The starting design is a 90-residue helical minibinder that rests mainly its fourth helix, and the loop leading into it, against a bacterial antibiotic biosynthesis monooxygenase family protein.

Target: MFIAVYEFDVKEGRESAFRAAWVEVTEAIYAQCGSLGSRLHSTNRPNIFVGYAQWPSRAQWEKDHVLLGEGYERARATMRDCLVSSKTIHELEVCDDYLQSEAAER

Starting design: QLELTKEYKKLLKELRKIVRKNKKDPKKTVKKMKKAVKKNKHLSKKAKKAANKVIEEAGELPGGFDFAGGLFFNLLATRILKAEDEENKQ

Computed backbone of the complex, before any changes:
């Protein structure tokens, strides 16, 4: 299983708009590109968010997907407009997986 | 649903290589990508124009070629295919 980790530096005051647009974009990726889903994380740094995306393989993640939909395209443009910068900070292969369906301290 | 042909996939692989080799210099990356698009023998003029616009816009954002890992290349592929489809409309 392949994991991509993204860092987003979001313009001050645009955080809510960024998060809403990110949800629409990630839903389109999940529906059309064969991803296994994603999480968006706030951090201890103001305006810095971290995205975590799961993929069946690096090859599926690197594939040149054709994404369709005017709602997706508007959301992606909004997401881009909310950003100061974006980068992929980690490209990972899962070697050991002990994630649980519920928190350990339920 | 639009699909990428072998010729478009080959171009996109070449463009990905240019981005990897030059990602710290957006102006150089834009210049090299536009040159590769110009030299491509399979793209229509309309598709070349659409590709160049996407490439230029990505160069205006720090990390724009690395936007969420692949959204730049998704947009690029989509705009090329839409432009070719419009060129082929009756």
């Amino acid at each position: 299983m392949f994991i991509a980790v993204y860092e987003f530096d979001v313009k001050e005051g645009r955080e809510s708009a960024f998060r809403a647009a990110w949800v629409e974009v990630t839903e389109a990726i999940y529906a059309q590109c064969g991803s296994l889903g994603s999480r968006l994380h706030s951090t201890n740094r103001p305006n810095i968010f971290v995205g975590y995306a799961q993929w069946p393989s690096r090859a599926q993640w690197e594939k040149d997907h054709v994404l369709l939909g005017e709602g997706y395209e508007r959301a992606r443009a909004t997401m881009r407009d909310c950003l100061v910068s974006s980068k992929t900070i980690h490209e990972l292969e899962v070697c050991d997986d002990y994630l649980q369906s519920e928190a350990a301290e339920r | 649903q639009l699909e990428l042909t072998k010729e478009y996939k080959k171009l996109l692989k070449e463009l990905r290589k240019i981005v990897r080799k030059n990602k710290k210099d957006p102006k150089k990356t834009v210049k090299k990508m536009k040159k590769a698009v110009k030299k491509n023998k399979h793209l229509s003029k309309k598709a070349k124009k659409a590709a160049n616009k996407v490439i230029e816009e990505a160069g205006e954002l720090p990390g724009g070629f690395d936007f969420a890992g692949g959204l730049f290349f998704n947009l690029l592929a989509t705009r090329i295919l839409k432009a070719e489809d419009e060129e082929n409309k009756q």

The loop meets the target's strand at Ser86 and Thr88, helix 4 lies across the target's Arg76 and its His65–Leu67 loop, and helix 1 reaches target Asp64. All structures and binding outcomes here are computed, and none has been measured. Each mutant is built on the template, the best design so far.

The first mutant is D66Q+F67W+F73Y. Asp66 hydrogen-bonds to target Thr88, Phe67 nestles against target Arg76, Met79, Arg80 and Leu83, and Phe73 grazes target Asp64. After these replacements, predicted affinity is lower. No reliable pose emerges, so crowding by the tryptophan is only a guess.

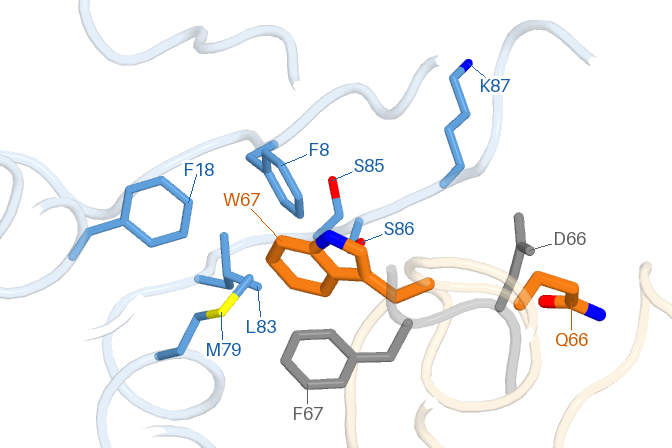
F67W and D66Q overlaid on the template's pose near target Met79, Leu83 and Lys87, with old side chains gray, new ones orange and target residues blue. In every panel, a dashed line is a polar contact in that particular model; the description keeps to bonds found in a majority of the models.

Q1L+R16Y+D66L changes Asp66 along with Gln1, which brushes target Leu68, and Arg16, which bonds to the target's Glu62 backbone and Asp64 carboxylate. Engineered into the template, the set loosens modelled binding. Its placement is uncertain, but leucine cannot make aspartate's side-chain hydrogen bonds, nor tyrosine a salt bridge.

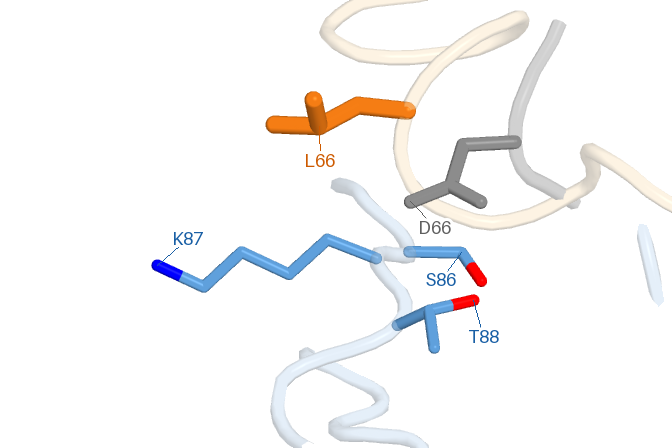
D66L overlaid on the template's pose, beside target Ser86, Lys87 and Thr88.

In L61A+N74V, the original Leu61 leans on target Arg80, and Asn74 hydrogen-bonds to the target's His65 backbone. Predicted engagement is reduced relative to the template. The complex is poorly defined, though losing the asparagine's amide is a plausible cost.

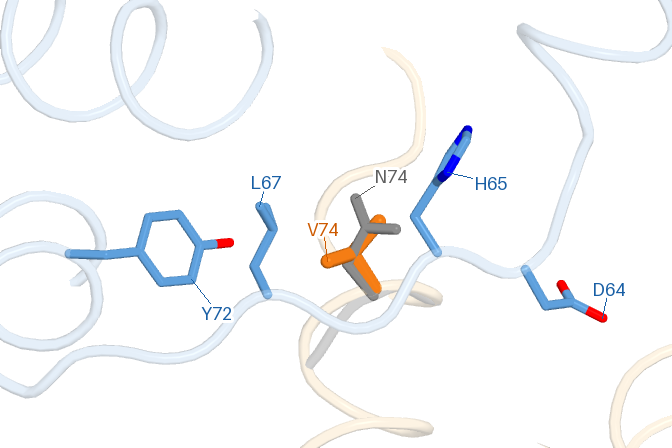
N74V among target Asp64, His65, Leu67 and Tyr72.

L61A+D66Q+A68R combines two earlier replacements with one at Ala68, which touches target Phe8 and bonds through its backbone to target Tyr6 and Ser86. Computed binding drops. There is no dependable structure, but arginine may be too large here.

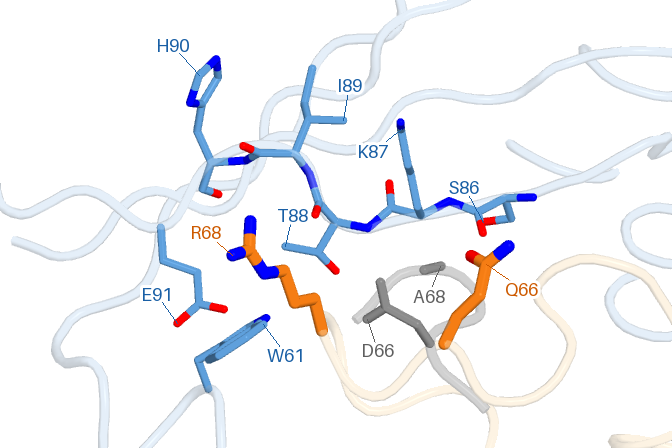
D66Q and A68R on the template's pose, near target Trp61, Thr88 and Glu91.

L12Y+A68S+L75M varies Ala68 again, with Leu12, which rests on target Asp64, and Leu75, which rests on target Arg76. The result is a predicted affinity loss. Without a trustworthy pose, the contacts offer no explanation.

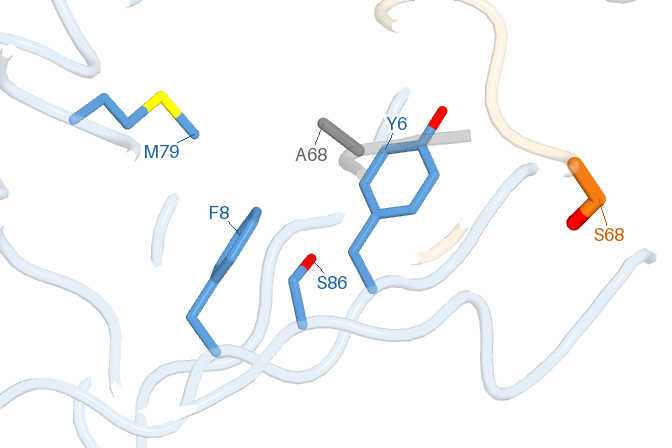
A68S on the template's pose, beside target Tyr6, Phe8 and Ser86.

L12F+P62L replaces Leu12 and Pro62, whose backbone pairs with that of target Ser86. The modelled complex shows impaired binding. Its geometry is unresolved, but proline may help shape the loop for that pairing.

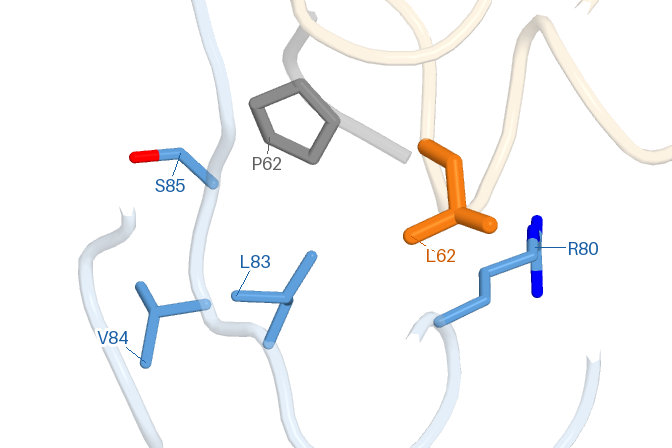
P62L on the template's pose, near target Arg80, Val84 and Ser85.

P62L+L71F+K82N also removes the proline, plus Leu71, lodged against target Ile29 and Arg76, and Lys82, salt-bridged to target Glu73. Expected affinity is lower. Again no pose is convincing, and any of the three could be responsible.

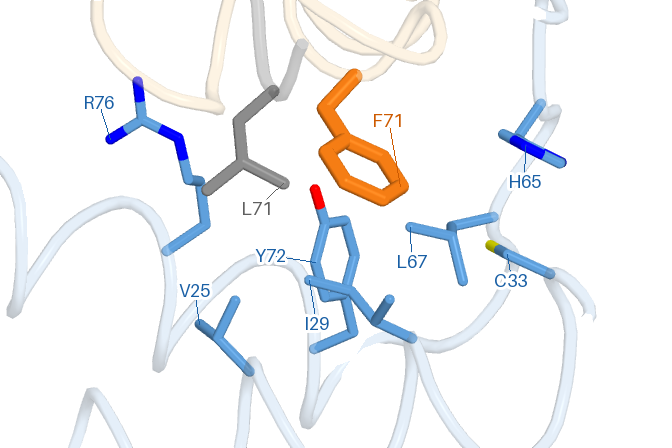
L71F among target Val25, Ile29, Tyr72 and Arg76.

L61I+L71M+L75D replaces three leucines that together cover target Ile29, Arg76 and Arg80. Built into the template, it tightens predicted binding and is carried forward. Asp75 forms salt bridges with both arginines, Met71 contacts target Val25 and Arg76, and Ile61 skims target Arg80 and Val84. Charge pairing probably helps outweigh the lost bonds from Glu57 to target Arg80 and Arg79 to target Glu73, although no replacement is tested alone.

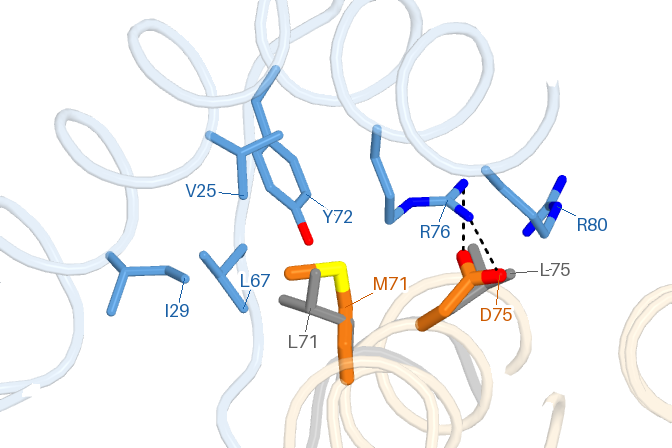
L71M and L75D with target Val25, Ile29, Arg76 and Arg80.

G64E+F65I+D85E alters three residues with no lasting hold on the target. Computed binding rises, and this becomes the template. Glu64 makes a salt bridge to target Arg76 and a hydrogen bond to target Ser86, while Ile65 and Glu85 stay unengaged. Ala68 gains target Trp61 and Glu62, and Asp66 gives up part of its grip on the strand. The added charge pair is the likeliest contributor.

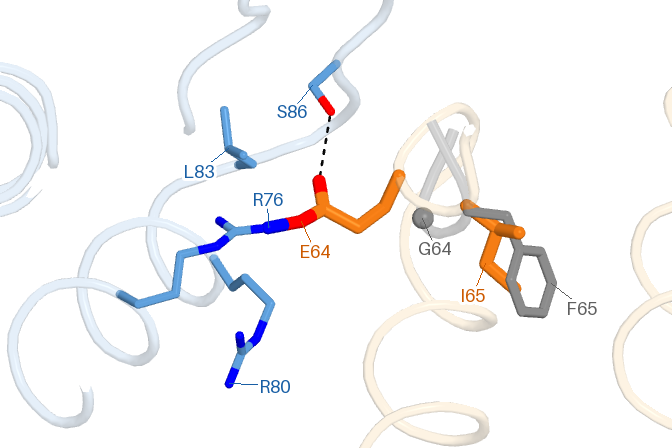
G64E and F65I near target Arg76, Arg80 and Ser86.

In A47L+G69S+N74E, Ala47 has no regular partner, Gly69's backbone bonds to target Trp61, and Asn74 still holds target His65. The predicted affinity loss is large. The binder cannot be placed reliably; serine may crowd the glycine's site, or glutamate may be repelled by target Asp64.

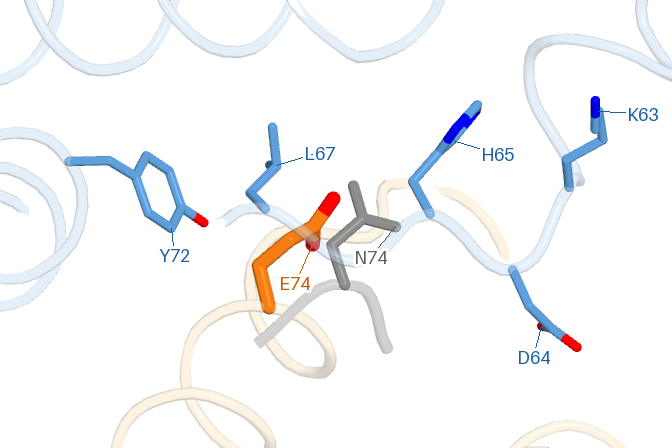
N74E beside target Asp64, His65 and Leu67.

R16W+M71I replaces the arginine holding target Glu62 and Asp64 and the methionine lying against target Val25, Arg76 and Met79. The modelled complex shows severely impaired binding. With no firm pose to inspect, I suspect the missing salt bridge, a poor fit for branched isoleucine, or both.

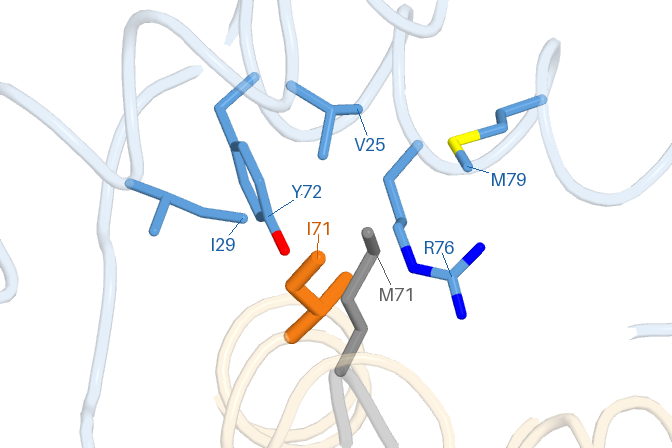
M71I among target Val25, Ile29, Arg76 and Met79.

In R79Q+L81A, Arg79 sits close to the like-charged target Arg80, and Leu81 contacts target Val66. Afterwards, predicted affinity is higher, and both replacements are kept. Gln79 lightly touches target Glu73, Ala81 still reaches the valine, and Glu64 gains a backbone bond to target Ser86. Relief of charge repulsion is a reasonable reading.

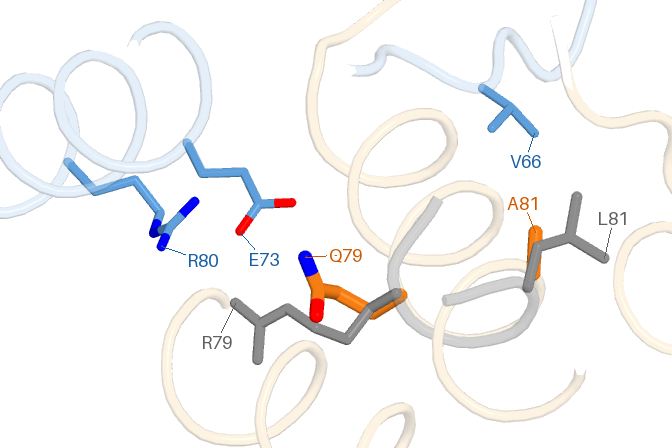
L81A and R79Q with target Val66, Glu73 and Arg80.

Y8S+K23E+F67P changes residues that make no consistent target contact in this template, Phe67 having lost its original ones. The trio tightens computed binding and joins the template. The new residues do not engage the target either, and Asp75 loses some packing on target Arg76, so contacts do not explain the gain. Proline might stiffen the loop.

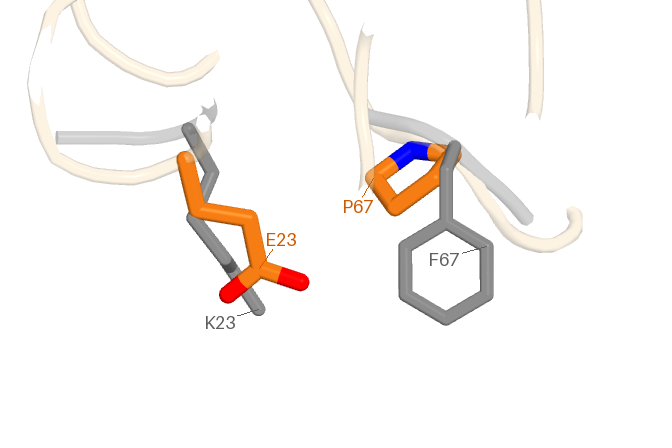
F67P and K23E, with no target residue near enough to draw.

D66A+F73T+D75L replaces Asp66, bonded to target Thr88, Phe73, grazing target Asp64, and Asp75, bridging target Arg76 and Arg80. Predicted engagement is greatly reduced. Ala66 loses contact, Thr73 grazes as before, and Leu75 only brushes target Arg76. Losing two salt bridges and a hydrogen bond probably accounts for it.

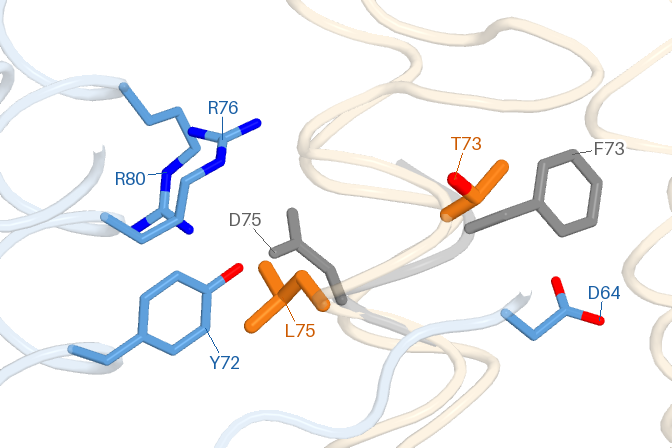
D75L and F73T with target Asp64, Arg76 and Arg80.

In L4F+R16A+E57T, Leu4 skims target Asp64 and Val66, Arg16 holds target Glu62 and Asp64, and Glu57 now pairs with target Arg80. Modelled binding drops. Phe4 settles on the valine, but Ala16 is disengaged and Thr57 hardly reaches the arginine. The extra packing apparently cannot repay the lost polar bonds.

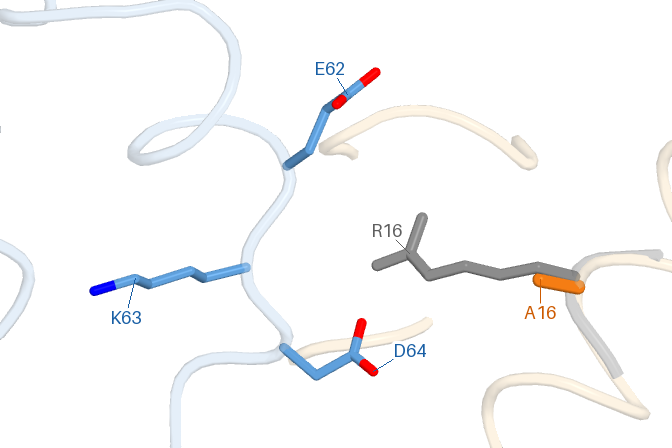
R16A opposite target Glu62, Lys63 and Asp64.

E57Y+G69V+A81K replaces the partners of target Arg80, Trp61 and Val66, respectively. It gives a large loss in predicted affinity. Tyr57 lies against the arginine with no salt bridge, Val69 presses on target Trp61 and Thr88 without glycine's backbone bond, and Lys81 keeps the valine contact. Here too, packing seems a poor substitute for polar interactions.

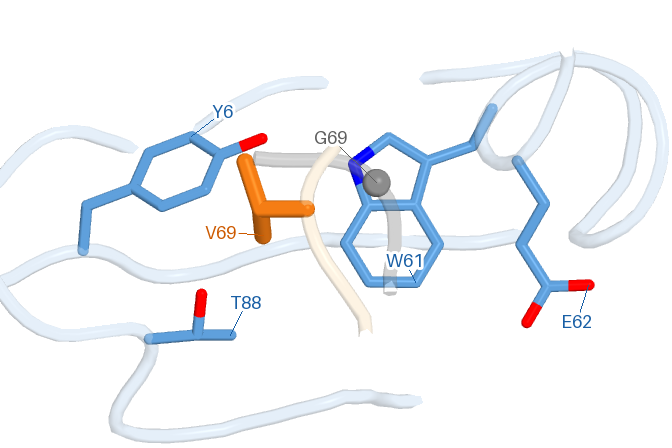
G69V among target Tyr6, Trp61, Glu62 and Thr88.

The best design overall is the template reached with Y8S+K23E+F67P, which also carries L61I+L71M+L75D, G64E+F65I+D85E and R79Q+L81A. Its interface is confidently modelled, and it is predicted to bind far better than the start.

Final design: QLELTKESKKLLKELRKIVRKNEKDPKKTVKKMKKAVKKNKHLSKKAKKAANKVIEEAGEIPGEIDPAGGMFFNDLATQIAKAEEEENKQ

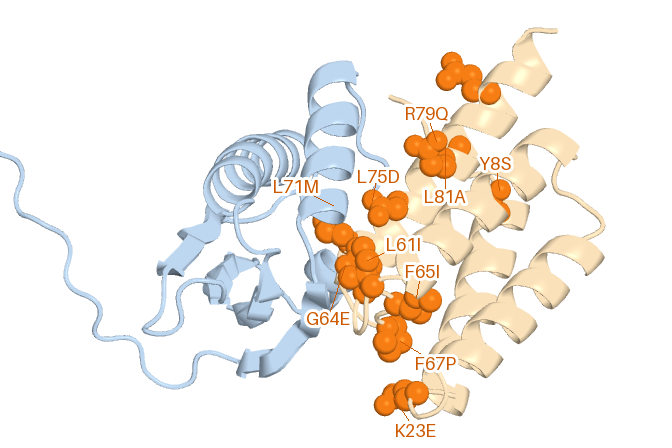
The final complex, with the target pale blue, the binder pale orange and side chains that differ from the start as orange spheres.

Against this target, the predictions favor matching charge patch by patch. The target's Arg76 and Arg80 call for acidic side chains at binder positions 57, 64 and 75, with a neutral residue at 79. Its Glu62, Asp64 and Glu73 are met by the binder's Arg20, Arg16 and Lys82, respectively.

They also favor keeping the hydrogen bonds from Pro62 and Asp66 to the target's strand, and from Asn74 and Thr78 to its loop backbone. Packing comes from a flexible Met71 against target Ile29, Ile61 against target Arg80, and small residues, with Ala68 and Gly69 by target Trp61 and Ala81 on target Val66. The changes to avoid appear to be enlarging binder positions 68 and 69, putting leucine in place of Pro62, and trading salt bridges or hydrogen bonds for hydrophobic bulk. Because every mutant combines replacements, each single-position preference remains an inference.